# Self-Test: Binder Substitutions Against MraZ

The target is the transcriptional regulator MraZ from Bacteroidia, possibly a single domain of it.

Target sequence: MTTFIGDYNCKLDAKGRVILPSAFRKLLNGDSEHRCVLRKNLYEKCLDLYPLVEWERQTQIVRSKLNPFDKTHAGFLREFFRGTAEVQIDSNGRILIPKKFFDFAGFSKDIILAGQDGKIEIWDEKSYQQVAWSEEGFSDLANEILGGKPEED

Starting binder, the first running best: GEESSLSEADFARLFPELFHLMIRILRREGRREAIEEMRAEYRRLRRSGLSASEKVNEFLSIASRVEARLDAEERAQ

Predicted starting complex, target first:
């Protein structure tokens, strides 16, 4: 499994392209893929960038549990794929972020690319800096995602 | 043991994803009461002693029952 580490200050150009940090490009070039999937993050107002291989792994998990002929499961499958787009890394190491993602993520020209296990998160810089988890806020989020025994849930 | 079948770690990642997908679906449909119901069920399952795969299976069962109820309510209108 590819692991992306670190956060990097980057800039969007006028067309919505961003140069990927060299550390991330090196990891993405391992299989000569150049193909990635861009997705609206489920938890935060940021984007997820997956190498195609990792995206296919994620979709295999979902498809193995969800029956497309069950109405409820079909709804889950539809929502899982909603707001995704395939993007390619060009010869200059750039990706083009489709404009439809800009309003969702609140992008200005200054963005952060942050590694998260098998994906890269793409944040507006101000939003990234403002995601400050207080001890209580972090505890609440962790309990919601990971489970626990918070007294006020 | 993750190459040919889903591991408990795979299910542990899938469980919260299914919850957030359900919330997105219900929010798009304007189903505020159902959202609160699913939050409560998710919280209950999260605190349970069930395995990750059991949590996923139970969550899917709950989601199907809620959707069937909502469909029945629409037909009755």
């Amino acid at each position: 499994m590819t692991t992306f580490i670190g956060d990097y200050n980057c800039k969007l150009d006028a067309k919505g392209r961003v140069i990927l940090p060299s550390a991330f490009r090196k990891l993405l070039n391992g299989d000569s893929e150049h193909r990635c999937v861009l997705r609206k993050n489920l938890y935060e107002k940021c984007l997820d960038l997956y190498p195609l291989v990792e995206w296919e792994r994620q979709t295999q998990i979902v498809r193995s549990k969800l029956n497309p002929f069950d109405k409820t499961h079909a709804g889950f499958l539809r929502e899982f794929f909603r707001g995704t787009a395939e993007v390619q890394i060009d010869s200059n190491g750039r990706i083009l972020i489709p404009k439809k993602f800009f309003d969702f993520a609140g992008f200005s020209k200054d963005i952060i690319l942050a590694g998260q296990d098998g994906k890269i998160e793409i944040w507006d810089e101000k939003s990234y800096q403002q995601v400050a988890w207080s001890e209580e806020g972090f505890s609440d989020l962790a309990n919601e995602i990971l489970g626990g025994k918070p007294e006020e849930d | 043991g993750e190459e040919s079948s889903l591991s408990e770690a795979d299910f542990a990642r899938l469980f919260p994803e299914l919850f957030h997908l359900m919330i997105r679906i219900l929010r798009r449909e304007g189903r505020r009461e159902a959202i609160e119901e699913m939050r409560a069920e998710y919280r209950r399952l999260r605190r349970s002693g069930l395995s990750a795969s059991e949590k996923v299976n139970e969550f899917l069962s709950i989601a199907s029952r809620v959707e069937a109820r909502l469909d029945a309510e629409e037909r009755a209108q």

Every structure and outcome below is computed, not measured: a structure prediction model expects these effects, and real binding may differ.

## Candidate 1: R39→Q

Binder residue R39 sits in helix 2 and has no lasting contact with the target in the starting design. Does R39→Q strengthen or weaken the predicted complex with the target?

Weakens it, by a large predicted margin, so the starting design remains the running best. Q39 makes no lasting contact either, and the only new contact is binder E17 against target F80. The contacts don't explain so large a drop. One possibility is that the binder loses a positive charge useful near the target's acidic E144.

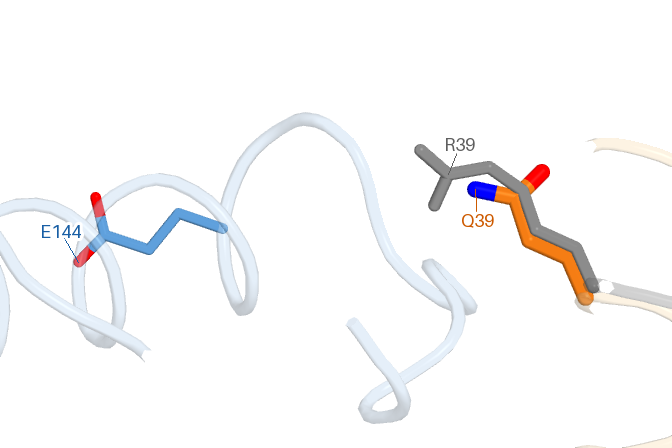
Close-up of R39→Q with target residue E144; the old side chain is gray, the new one orange and the target's residue blue. These views use one predicted model apiece and draw its polar contacts as dashes; the text goes by what most predictions agree on, which may be fewer bonds.

## Candidate 2: D10→A

D10, in the binder's helix 1, lies against target I61. Would D10→A be a gain or a loss for predicted binding to the target?

A loss, and a large one in the prediction; the starting design is kept. A10 still touches I61, but the surroundings rearrange. Binder L6 leaves I61, L14 trades K65 for V62, and L18 leaves L66, while F11 reaches I61 and R13 forms a salt bridge with target E54. A likely reason is that alanine lacks the negative charge that suits the target's basic R57 nearby.

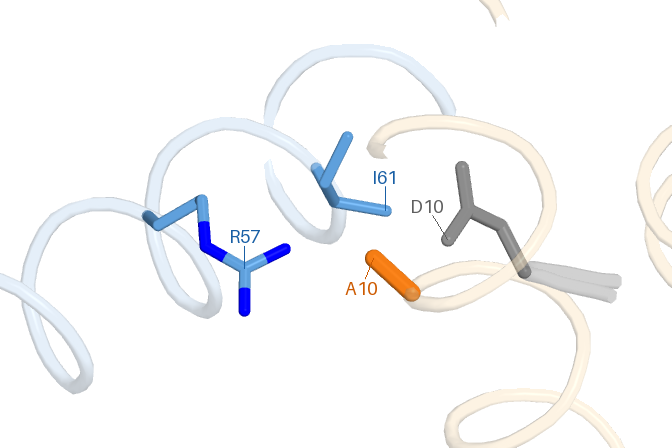
Close-up of D10→A with target residues R57 and I61.

## Candidate 3: R24→L

R24, in helix 1 of the binder, hydrogen-bonds through its side chain to the backbone of target N41 and lies against L42 and E79. Pick the right word for the R24→L variant's predicted binding: stronger or weaker?

Weaker, by a wide predicted margin, and the running best is unchanged. L24 keeps no lasting contact with the target. Elsewhere, binder R39 gains a salt bridge with target E144, H20 reaches L42 and Y42 reaches I145, but E67 loses its hydrogen bond to T72. Leucine can offer neither the hydrogen bond nor a positive charge near acidic E79, which probably accounts for much of the loss.

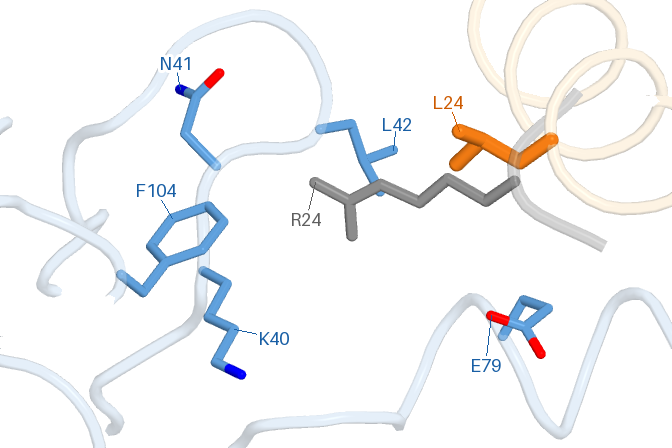
Close-up of R24→L with target residues K40, N41, L42, E79 and F104.

## Candidate 4: D10→K, L14→V and R24→D

These three substitutions all fall in the binder's helix 1. In the running best, D10 touches target I61, L14 lies along K65, and R24 bonds to the backbone of N41 while resting on L42 and E79. Is the triple variant going to bind the target worse, according to the model?

Yes, much worse, and it is set aside. The model can't place this variant reliably, so there are no new contacts to compare. Two of the substitutions reverse a charge, putting lysine near the target's R57 and aspartate near its E79, and like charges repel. That is a reasonable inference, but the trial can't divide the blame among the three.

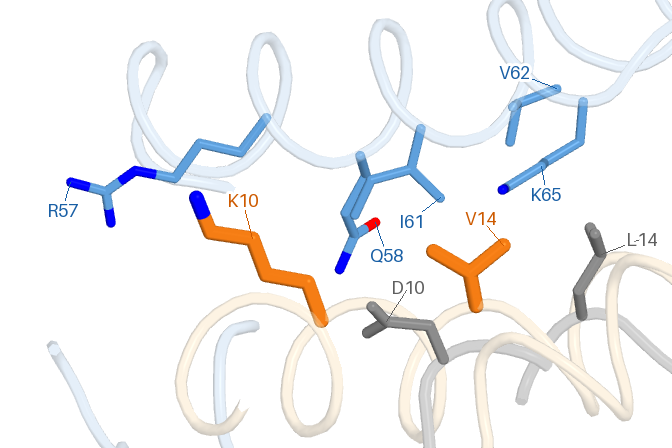
Close-up of L14→V and D10→K with target residues R57, Q58, I61, V62 and K65.

## Candidate 5: Y42→H

Y42, in helix 2 of the binder, has no lasting contact with the target in the running best. Would the Y42→H variant outcompete the running best for the target?

Plausibly not; the model rates them evenly matched, and the running best stays. H42 makes no lasting contact either. Binder E17 gains a contact with target F80, while R24 loses its hydrogen bond to the backbone of N41. With little at stake at position 42 itself, a neutral result is unsurprising.

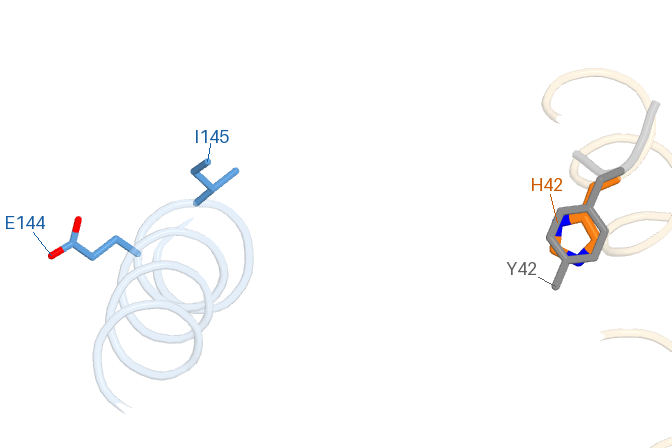
Close-up of Y42→H with target residues E144 and I145.

## Candidate 6: E17→Q

E17, in helix 1 of the binder, rests against target L42. Does E17→Q strengthen or weaken the predicted complex?

Strengthens it, plainly though not dramatically, in the prediction. This variant becomes the running best, so Q17 is carried forward. The glutamine still rests against L42. It is nearly the same size as glutamate but uncharged, and a neutral side chain is probably easier to hold against a greasy leucine.

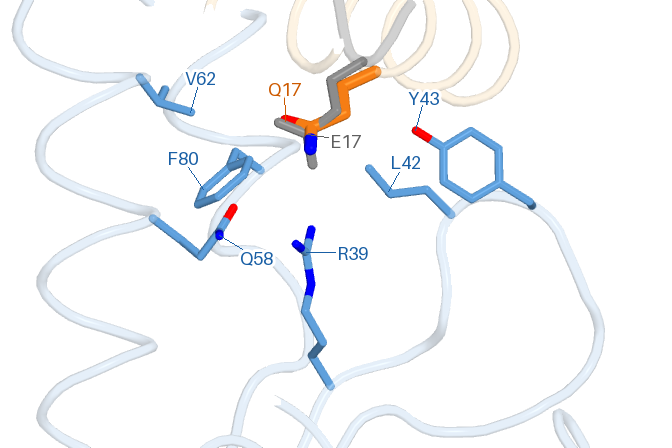
Close-up of E17→Q with target residues R39, L42, Y43, Q58, V62 and F80.

## Candidate 7: P16→R

P16, in helix 1 next to the new glutamine, lies against target Y43. Would P16→R be a gain or a loss for predicted binding?

Neither one; the two are expected to bind about equally, and the running best stays. R16 only grazes Y43, and the whole pose shifts. Binder L14 gains I61 and V62, and R24 gains a hydrogen bond to the backbone of L42. Against that, R24 leaves E79 and R28 leaves R82. The gains and losses may simply offset each other.

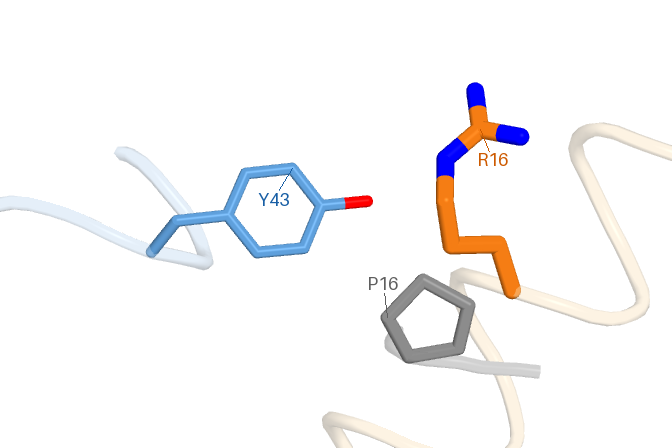
Close-up of P16→R with target residue Y43.

## Candidate 8: R28→A

R28, further along helix 1, forms a salt bridge with target E79. It also lies against target R82, a neighbor of like charge. Pick the right word for the R28→A variant's predicted binding: stronger or weaker?

Weaker, by a large predicted margin; the running best holds. The model finds no reliable pose, so no replacement contacts can be read. Alanine is small and uncharged, so it can't form the salt bridge with E79, and that loss probably outweighs any relief from sitting less close to R82.

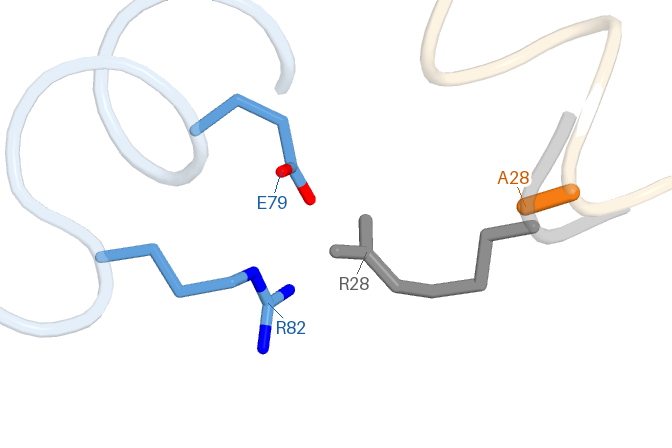
Close-up of R28→A with target residues E79 and R82.

## Candidate 9: L21→M

L21, in the middle of helix 1, touches target F76, E79 and F80. Is the L21→M variant going to bind the target worse, by the model's reckoning?

Yes, worse, by a plain but not extreme margin, and leucine is retained. M21 touches the same three residues, so the contacts don't show why. Methionine's longer, more flexible side chain may fill the space beside the two phenylalanines less well.

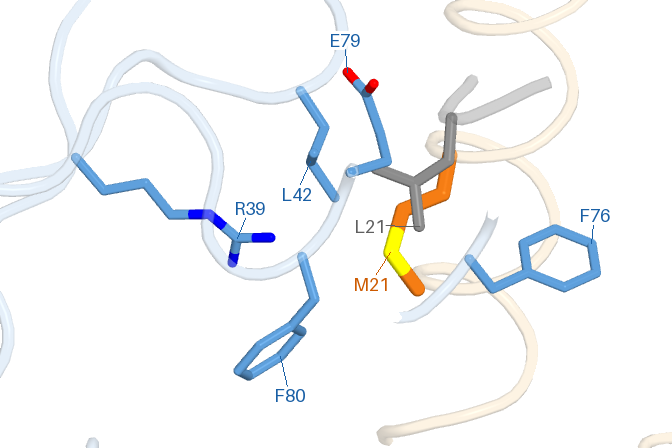
Close-up of L21→M with target residues R39, L42, F76, E79 and F80.

## Candidate 10: R24→L, V56→Q and A63→S

In the running best, R24 of helix 1 lies against target L42 and E79. In helix 3, V56 lies against K65 and A63 against F76. Would this triple variant outcompete the running best for the target?

No, plausibly it would lose, and heavily, in the prediction. The running best stays. No dependable pose emerges, so the new contacts are unknown. R24→L was also predicted to be very harmful alone in the starting design, so losing the arginine's charge near E79 is a likely contributor. The shares of V56→Q and A63→S remain unknown.

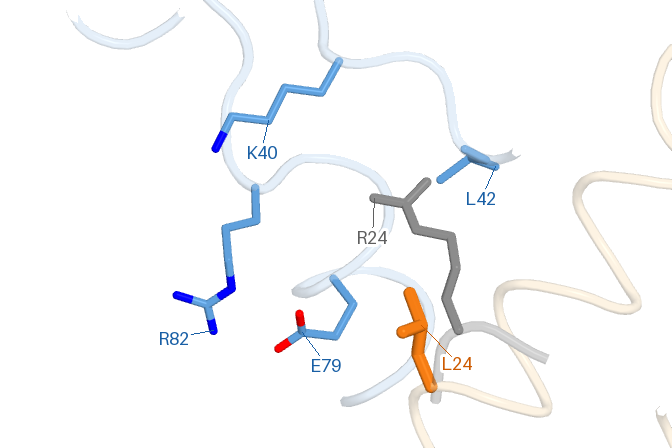
Close-up of R24→L with target residues K40, L42, E79 and R82.

## Candidate 11: F11→Q, L21→Y and M22→V

All three positions are in helix 1. F11 lies against target K65, L21 touches F76, E79 and F80, and M22 touches F76. Does the combination strengthen or weaken the predicted complex?

Weakens it, by a large predicted margin, leaving the running best in place. The model again gives no trustworthy pose. The set makes position 11 polar, enlarges position 21 and shrinks position 22, so a poorer fit to the target's greasy surface is a fair inference. No single substitution can be blamed.

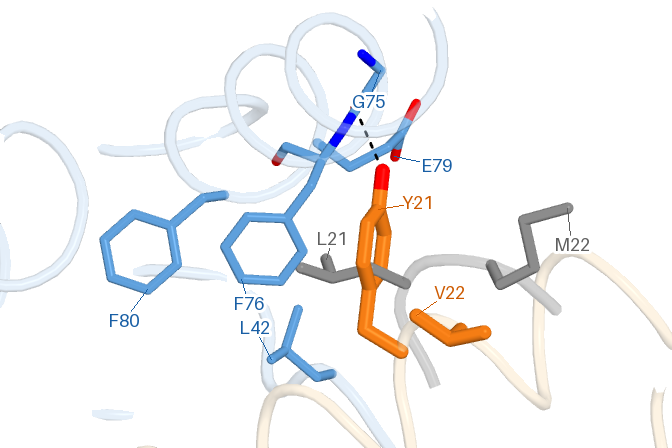
Close-up of L21→Y and M22→V with target residues L42, G75, F76, E79 and F80.

## Candidate 12: H20→V, R46→A and N57→D

H20, in helix 1, rests against target Y43. R46, in helix 2, has no lasting contact with the target. N57, in helix 3, hydrogen-bonds to target K65. Would these three together be a gain or a loss for predicted binding?

A gain, plain in size, and all three are carried forward in the new running best. V20 touches L42, Y43 and I145, A46 still touches nothing lasting, and D57 forms a salt bridge with K65. The pose also shifts: L6 reaches Q60, L14 reaches I61, and R24 bonds to the backbone of L42, though L18 leaves L66. Greasy valine among greasy neighbors and an acid facing a lysine both make chemical sense, but the trial doesn't separate their effects.

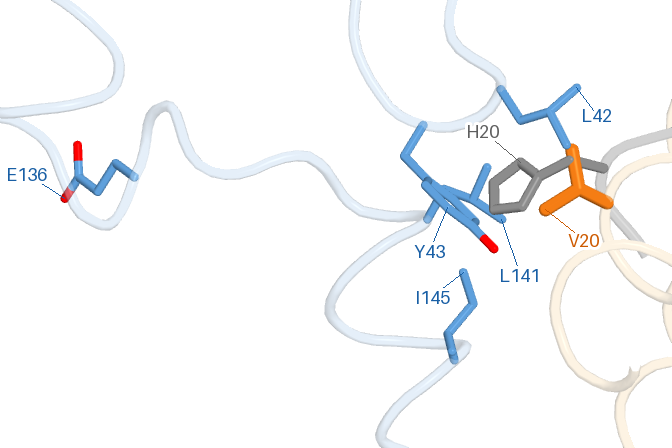
Close-up of H20→V with target residues L42, Y43, E136, L141 and I145.

## Candidate 13: F19→L

F19, in helix 1, lies against target E144. Pick the right word for the F19→L variant's predicted binding: stronger or weaker?

Neither; about equal, so the running best keeps its phenylalanine. L19 lies against I145 instead of E144. One greasy side chain replaces another, and exchanging one contact for a neighboring one probably changes little.

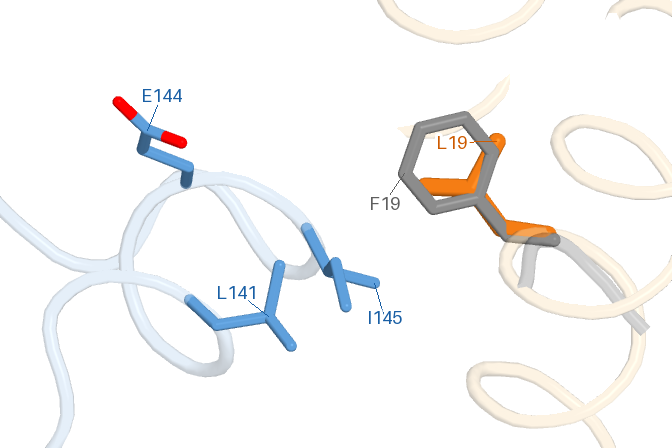
Close-up of F19→L with target residues L141, E144 and I145.

## Candidate 14: F59→Y

F59, in helix 3, makes only a marginal contact with target F76. Is the F59→Y variant going to bind the target worse, as modelled?

Yes, much worse, and the running best stands. The model offers no reliable pose for Y59. So slight a contact with F76 doesn't explain a drop this large. Tyrosine differs from phenylalanine by one polar hydroxyl, which may be poorly tolerated here, but the contacts can't confirm it.

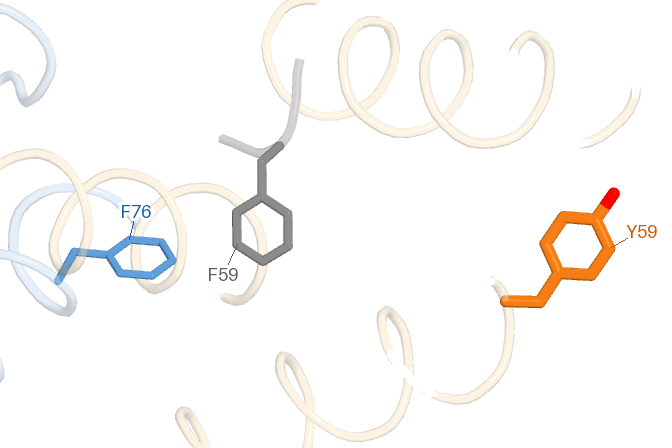
Close-up of F59→Y with target residue F76, the variant laid onto the earlier design's pose.

## Candidate 15: F19→Y

Back in helix 1, F19 lies against target E144. Would the F19→Y variant outcompete the running best for the target?

Plausibly not; they look evenly matched in the prediction, and F19 stays. Y19 does hydrogen-bond to E144 and touches both E144 and I145. The added bond brings no predicted advantage, perhaps because polar groups also give up contact with water when they pair.

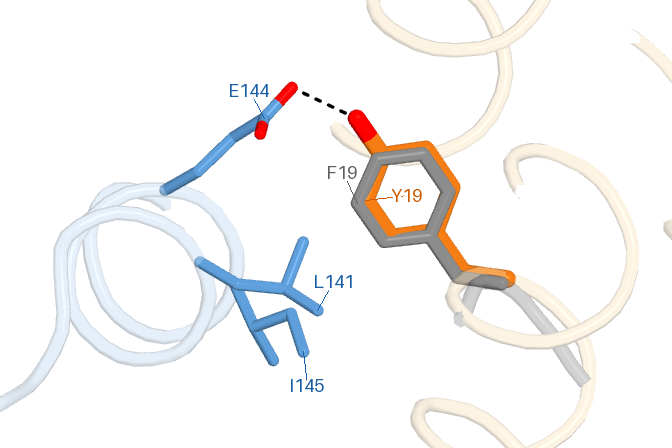
Close-up of F19→Y with target residues L141, E144 and I145.

## Candidate 16: L6→F, I23→V and E67→M

L6, in the loop before helix 1, rests on target Q60 and I61. I23, in helix 1, just reaches E144, and E67, in helix 3, hydrogen-bonds to T72. Does this set strengthen or weaken the predicted complex?

It does neither to any clear degree, and the running best remains. F6 keeps Q60 and I61 and adds S64, V23 has no lasting contact, and M67 hardly meets T72. Elsewhere, L14 leaves I61, R24 leaves L42 and R39 leaves E144. The larger ring at position 6 may offset some of these losses, but the individual effects can't be separated.

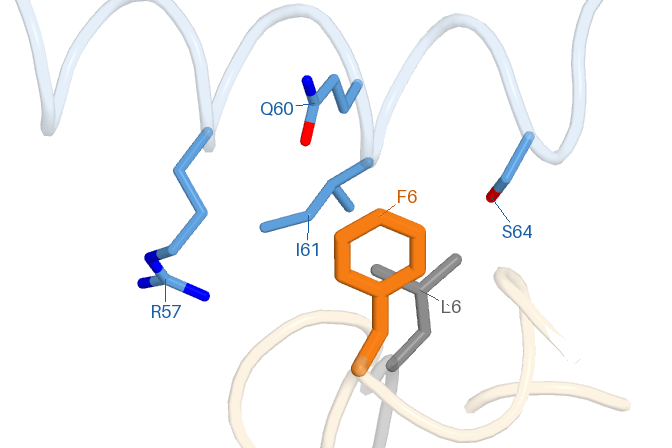
Close-up of L6→F with target residues R57, Q60, I61 and S64.

## Candidate 17: F11→N, Q17→E and V20→H

All three are in helix 1. F11 lies against target I61 and K65, Q17 against L42, and V20 against L42, Y43 and I145. The last two substitutions restore the starting residues. Would the set be a gain or a loss for predicted binding?

A loss, and a large one by prediction; the running best is unchanged. N11 scarcely meets K65, E17 still touches L42, and H20 keeps L42 and Y43 but not I145. The pose shifts, and R24 loses its bond to the backbone of L42. R47 gains a salt bridge with E144, yet R39 leaves that same residue. Less greasy surface against the target is the likely theme, with no one substitution singled out.

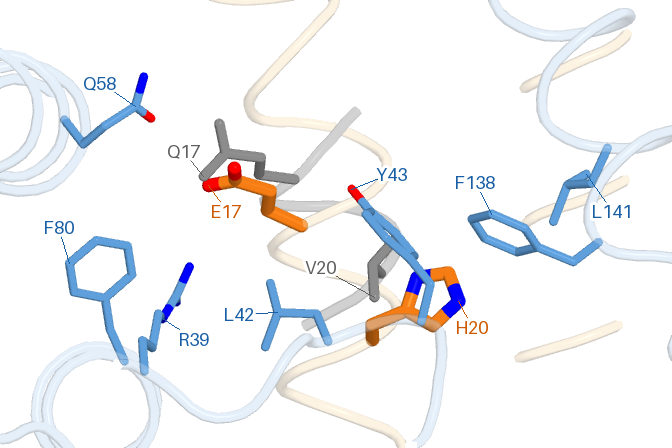
Close-up of V20→H and Q17→E with target residues R39, L42, Y43, Q58, F80, F138 and L141.

## The overall best

The overall best is candidate 12, which differs from the starting design by E17→Q, H20→V, R46→A and N57→D. It is predicted to bind far better than the start.

Final sequence: GEESSLSEADFARLFPQLFVLMIRILRREGRREAIEEMRAEYRRLARSGLSASEKVDEFLSIASRVEARLDAEERAQ

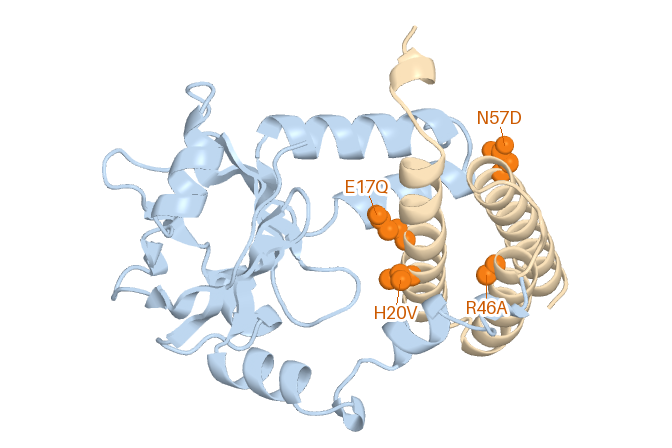
The whole final complex, with the target pale blue, the binder pale orange and the side chains that differ from the start shown as orange spheres.

## What this target wants from a binder

The predictions favor a greasy stripe along helix 1, backed by helix 3. In the final model, L18, L21, M22, I25, L60 and A63 gather around target F76, while L6, F11 and L14 cover I61. Leucine is preferred to methionine at position 21. Polar residues at position 11 appeared only in failing sets, so the case for phenylalanine there is suggestive.

Around that stripe, charges should match. D10 pairs with target R57, and losing its acid alone was costly. R28 pairs with E79, and R24 lies beside E79 while bonding to the backbone of L42; neither arginine tolerated replacement by a small or greasy residue. R39 pairs with E144 in the final model, and glutamine was a poor substitute in the starting design. D57 facing K65 and V20 near I145 look favorable, but they arrived together.

At position 17, neutral glutamine is favored over glutamate against L42. F59 is best left alone, for reasons the contacts don't reveal. Positions 16, 19 and 42 look more forgiving of the changes tried.

Avoid reversing charges near R57 and E79, removing the helix 1 arginines, or putting polar groups where the binder covers I61 and F76. An extra contact or hydrogen bond is no guarantee of stronger predicted binding.